# Mutating a nanobody against a Brevibacillus DUF4258 protein

The target, a DUF4258 domain-containing protein from Brevibacillus: MQLLIMKHVRERMAERCITHDDVVTTIQNGHVVEAKEGRSVYTHGIIRVVATVHNNEMIVVFTVTYVSSYNRKAEALVMKLKITITEAYKILRNQDEETPP

The starting nanobody: QVQLQESGGGLVQAGGSLRLSCAASGSDIEDYLLTWYRQAPGKQREWVATMFEEGQIYYASSVEGRFTLSRDNAKNTVYLQMNSLKPEDTAVYYCNLIADYKEYWGQGTQVTVSS

The target site includes strands bearing hydrophobic Leu4, Met58, Val60 and Phe62, a loop bearing Met6, and a helix bearing Lys7, His8 and Arg10. Numbering is sequential along each chain, not by antibody convention.

Every structure and binding effect described here is a computational prediction, not a measurement. Each candidate mutates the incumbent, the best nanobody so far, and is compared with it.

## Glutamate 54 to methionine

Methionine at this CDR2 position ranks lower than the starting glutamate. Neither design has a reliable placement on the target, so contacts cannot explain the loss.

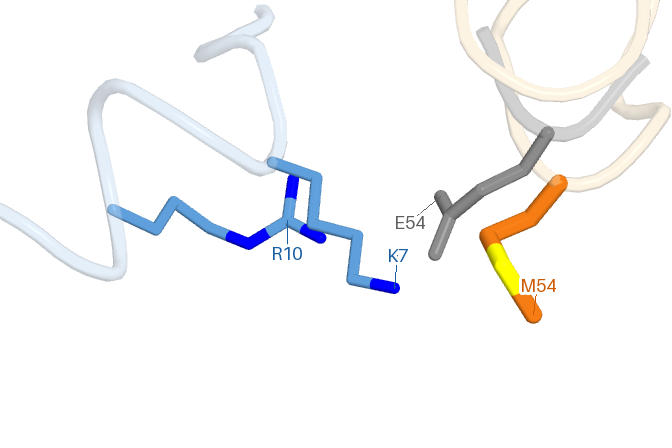
Glutamate 54 (gray) to methionine (orange), with target Lys7 and Arg10 (blue). Here and below, any dashes link polar atoms that lie close in one sampled model; the text follows the consensus of the predictions, so the two can differ.

## Tyrosine 32 to tryptophan

Enlarging this CDR1 ring to tryptophan lowers the rank. Again, there is no dependable pose to interpret.

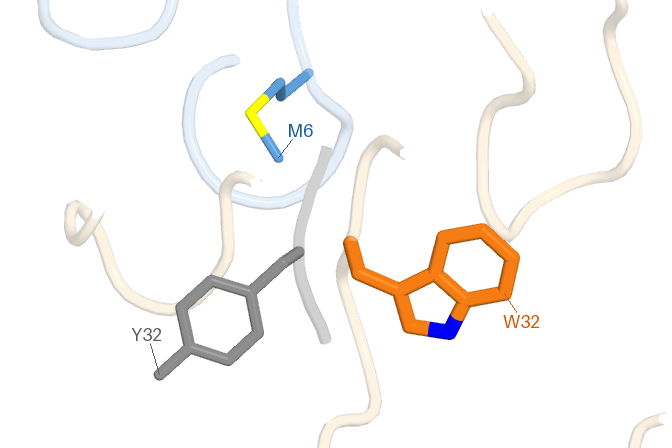
Tyrosine 32 to tryptophan, with target Met6.

## Phenylalanine 52 to serine

With serine at this CDR2 position, the candidate ranks far higher and becomes the incumbent. A credible pose emerges, with the serine against target Leu4. The bulky ring may have kept the loop from settling onto the strand.

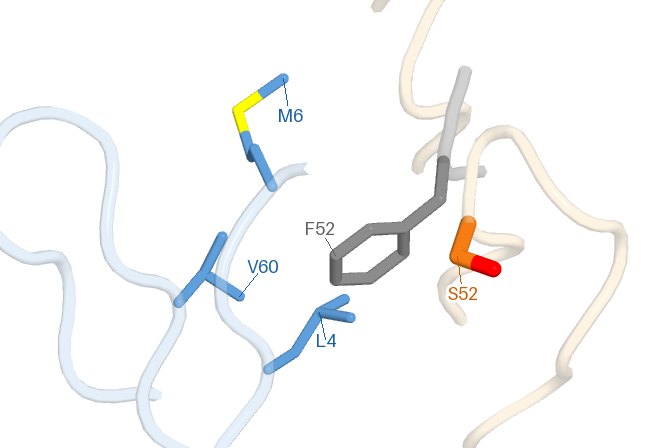
Phenylalanine 52 to serine, with target Leu4, Met6 and Val60.

## Isoleucine 98 to tyrosine

Tyrosine here in CDR3 ranks higher and is kept. It retains isoleucine's contacts with target Met6 and Phe62 and also reaches Arg39. Binder Leu33 shifts from target Leu4 to Phe62, while binder Asp100 loses its packing and hydrogen bond with target His8. The ring's broader coverage plausibly outweighs those losses.

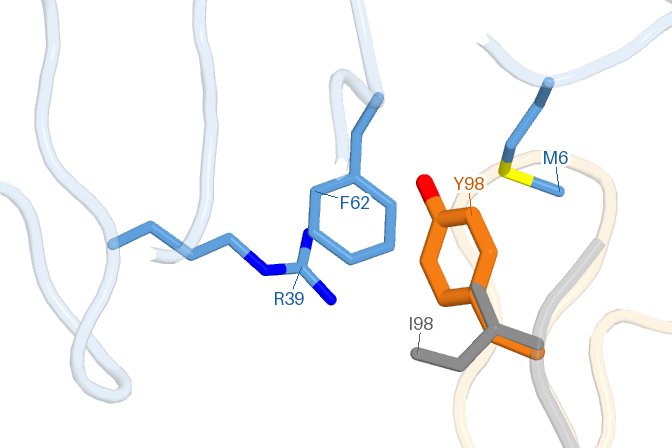
Isoleucine 98 to tyrosine, with target Met6, Arg39 and Phe62.

## Tyrosine 58 to leucine, aspartate 100 to serine

Together, leucine in CDR2 and serine in CDR3 rank far lower. The tyrosine lies against target Gln2, Leu4 and Met58, whereas leucine reaches only Gln2. Binder position 100 has no lasting contact either way. Lost hydrophobic packing is a likely cause, though neither mutation is tested alone.

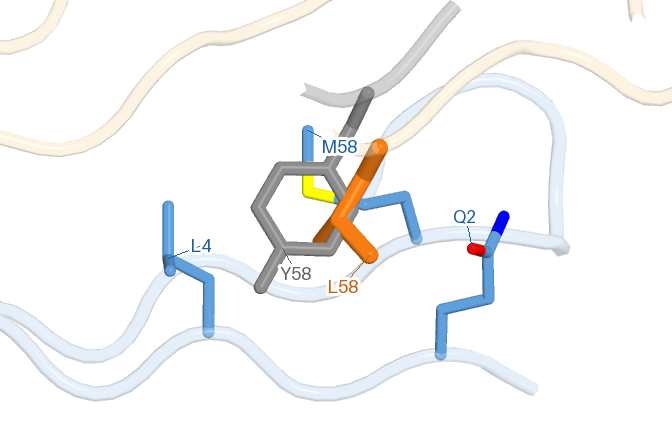
Tyrosine 58 to leucine, with target Gln2, Leu4 and Met58.

## Tyrosine 101 to aspartate

Aspartate at this CDR3 position leaves the rank about the same, and the incumbent stays. A hydrogen bond to target Arg12 gives way to a glancing contact with Thr63, suggesting that the bond contributes little.

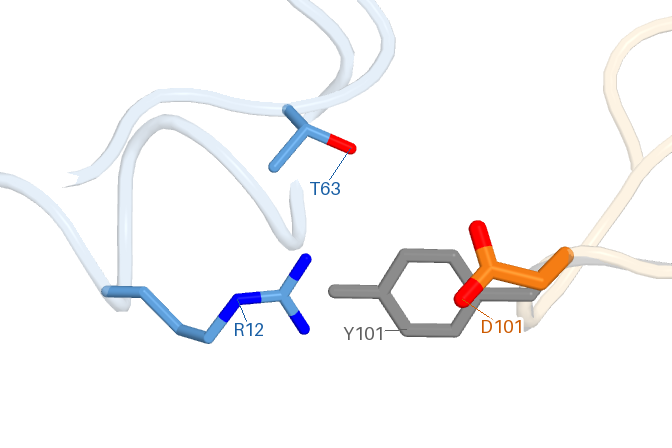
Tyrosine 101 to aspartate, with target Arg12 and Thr63.

## Tyrosine 58 to phenylalanine

Phenylalanine ranks about level with tyrosine and is not adopted. It still covers target Gln2, Leu4 and Met58, so the ring appears to matter more than the hydroxyl.

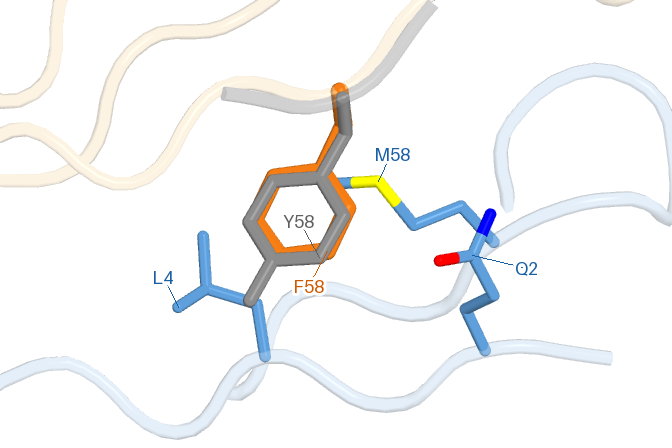
Tyrosine 58 to phenylalanine, with target Gln2, Leu4 and Met58.

## Leucine 33 to threonine

The candidate with threonine here in CDR1 ranks lower. The shorter, more polar side chain keeps target Met6 but loses Phe62. A new salt bridge from binder Asp100 to target Arg12 apparently cannot compensate.

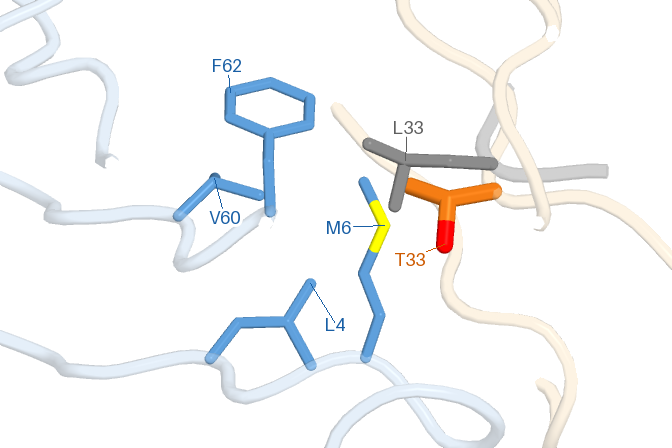
Leucine 33 to threonine, with target Met6 and Phe62.

## Glutamine 56 to serine, tyrosine 98 to glutamate

Serine in CDR2 combined with glutamate in CDR3 ranks lower. Binder position 56 has no stable contact before or after. The glutamate still touches target Met6 and Phe62 and forms a salt bridge with Arg39, but binder Leu33 slips from target Phe62 to Leu4. Charge may be a poor substitute for a ring on this hydrophobic patch, though the mutations' effects cannot be separated.

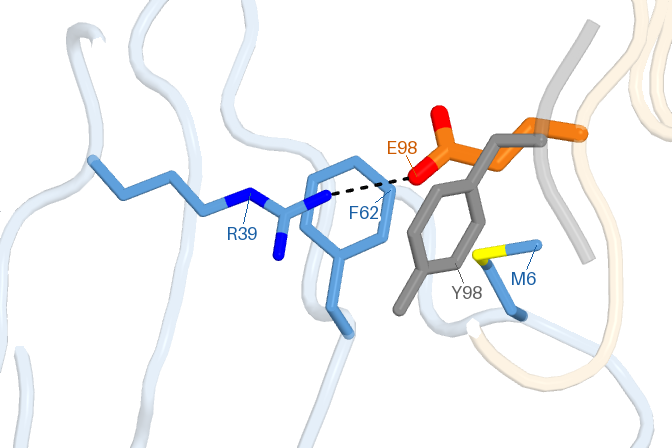
Tyrosine 98 to glutamate, with target Met6, Arg39 and Phe62.

## Tyrosine 32 to lysine, glutamate 53 to aspartate

Lysine in CDR1 with aspartate in CDR2 ranks higher, and both carry forward. Neither residue at binder position 32 engages the target steadily. The shorter aspartate keeps the contact with target Met6 and the hydrogen bond to the Lys7 backbone, but stops packing against Lys7. These contacts do not explain the gain.

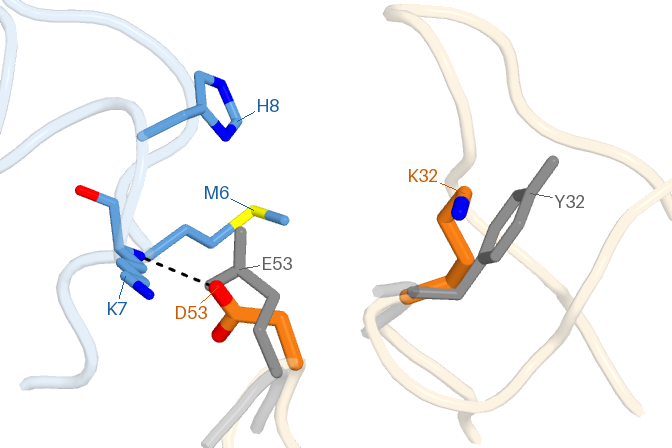
Glutamate 53 to aspartate and tyrosine 32 to lysine, with target Met6, Lys7 and His8.

## Threonine 50 to tyrosine

Tyrosine at this CDR2 position ranks lower. It keeps threonine's contact with target Met58, adds Val60 and His54, and hydrogen-bonds to His54. Binder Asp53 gains contacts too. However, the binder's framework Tyr37 and Trp47 lose target His54 and Asn55, respectively. The larger ring may win its contacts by displacing its neighbours.

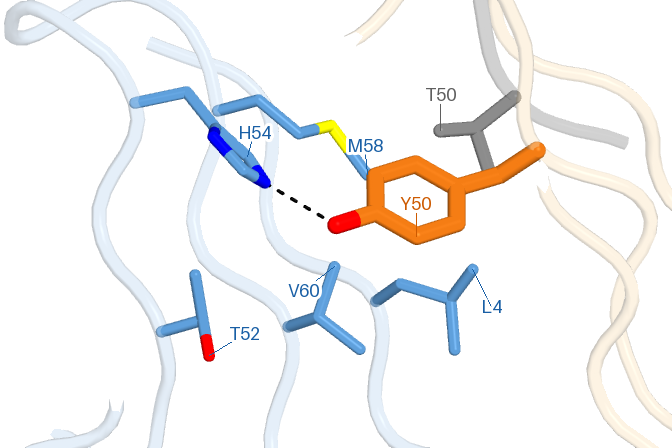
Threonine 50 to tyrosine, with target His54, Met58 and Val60.

## Tyrosine 101 to glutamine

The rank hardly moves with glutamine, so tyrosine stays. In this incumbent the tyrosine rests on target His8, while glutamine finds no steady partner. That packing seems dispensable.

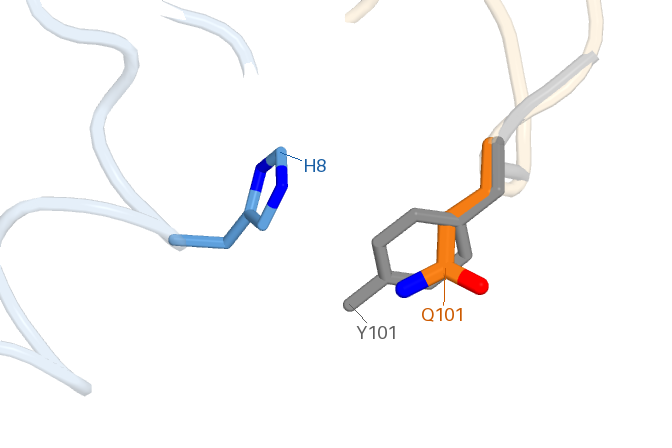
Tyrosine 101 to glutamine, with target His8.

## Tyrosine 101 to aspartate, glutamate 103 to histidine

Aspartate and histidine in CDR3 rank about even with the incumbent and are not kept. The aspartate gives up target His8 and takes over the glutamate's salt bridge to target Arg39. Histidine removes a like-charge approach to target Glu37 and lies against Glu37, Arg39 and Phe62. Binder Trp105 gains a hydrogen bond to target Glu37, but binder Leu33 loses target Met6. Gains and losses may cancel.

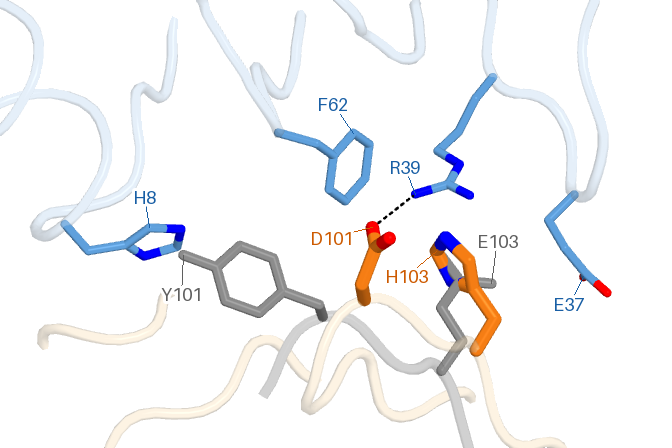
Glutamate 103 to histidine and tyrosine 101 to aspartate, with target His8, Glu37, Arg39 and Phe62.

## Serine 52 to valine, aspartate 53 to tyrosine

With valine and tyrosine side by side in CDR2, the candidate ranks far lower. The incumbent's residues meet target Leu4, Met6 and the Lys7 backbone, but the candidate cannot be placed reliably. Added bulk at either position may crowd this close approach.

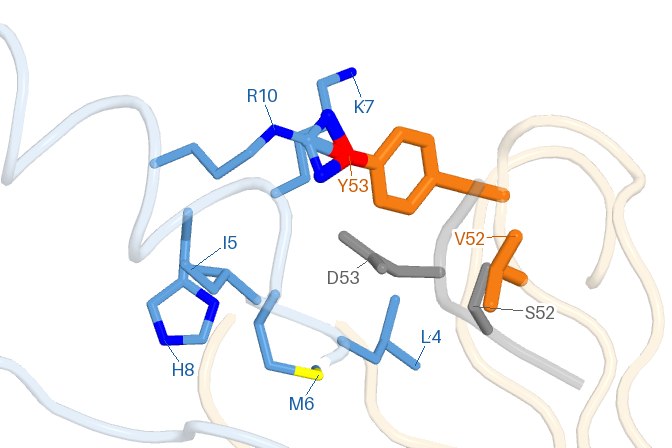
Aspartate 53 to tyrosine and serine 52 to valine, with target Leu4, Met6, Lys7 and nearby residues.

## Serine 52 to aspartate, aspartate 53 to threonine

This aspartate and threonine pair ranks far lower. The new aspartate still touches target Leu4, but threonine only grazes Met6 and Lys7 and lacks the backbone hydrogen bond. Binder Leu33, Trp47 and Thr50 also lose contacts. The missing bond, or a charge beside hydrophobic Leu4, could be responsible.

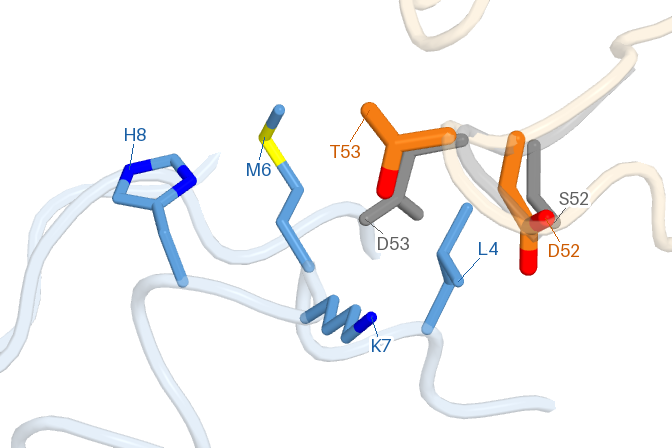
Aspartate 53 to threonine and serine 52 to aspartate, with target Leu4, Met6, Lys7 and His8.

## Tyrosine 58 to phenylalanine, revisited

On the current incumbent, phenylalanine again ranks about the same and is not adopted. Packing against target Gln2, Leu4 and Met58 survives without the hydroxyl.

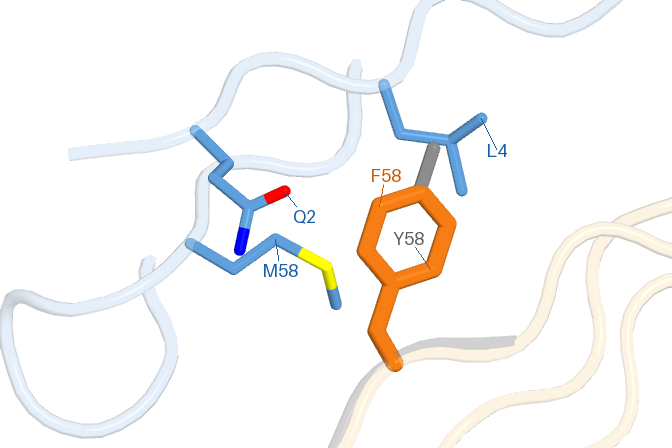
Tyrosine 58 to phenylalanine, with target Gln2, Leu4 and Met58.

## Aspartate 53 to threonine, tyrosine 58 to glycine

Threonine and glycine in CDR2 send the rank far lower. No trustworthy pose remains. The mutations remove both the carboxylate by the target's Lys7 backbone and the ring over its Gln2, Leu4 and Met58, and either loss could unseat the loop.

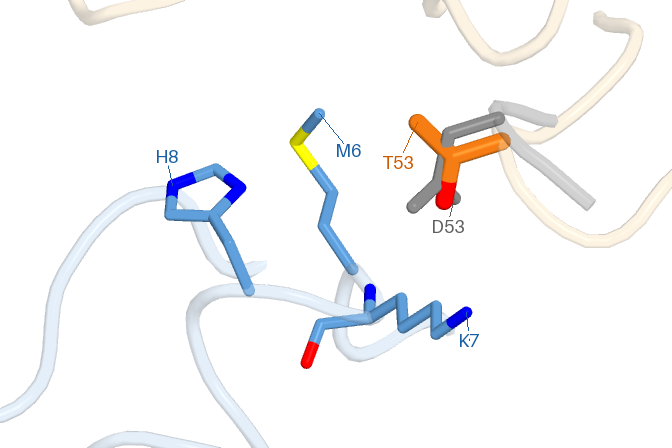
Aspartate 53 to threonine, overlaid on the incumbent's pose, with target Met6, Lys7 and His8.

## The final design

The best design overall: QVQLQESGGGLVQAGGSLRLSCAASGSDIEDKLLTWYRQAPGKQREWVATMSDEGQIYYASSVEGRFTLSRDNAKNTVYLQMNSLKPEDTAVYYCNLYADYKEYWGQGTQVTVSS

It carries phenylalanine 52 to serine, isoleucine 98 to tyrosine, tyrosine 32 to lysine and glutamate 53 to aspartate. It ranks far higher than the start, and its interface is predicted with moderate confidence.

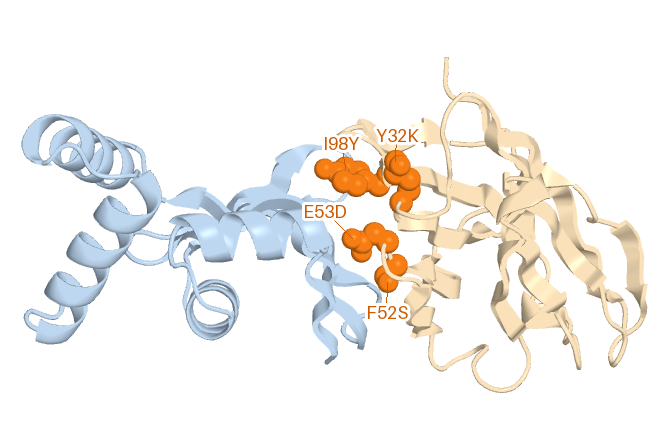
The final complex, with the target pale blue, the binder pale orange and the mutated side chains as orange spheres.

## What this target wants

The predictions favor covering the target's hydrophobic patch. Binder Leu33 and Tyr98 meet target Met6 and Phe62, while tyrosine or phenylalanine at binder position 58 covers target Leu4 and Met58. They also favor a small serine at binder position 52 and an acidic residue at 53 that hydrogen-bonds to the target's Lys7 backbone. Aspartate's advantage there is seen only alongside binder Lys32.

Binder Glu54 forms a salt bridge with target Arg10. Framework Tyr37, Trp47 and Ser61 meet the target stretch from His54 to Met58, though their importance is untested. Binder position 101 tolerates polar replacements.

The predictions argue against bulk at binder positions 50 and 52, threonine at 33 and methionine at 54. Paired mutations also caution against losing the rings at 58 and 98 or the acid at 53. An added salt bridge or hydrogen bond does not appear to repay the loss of existing packing.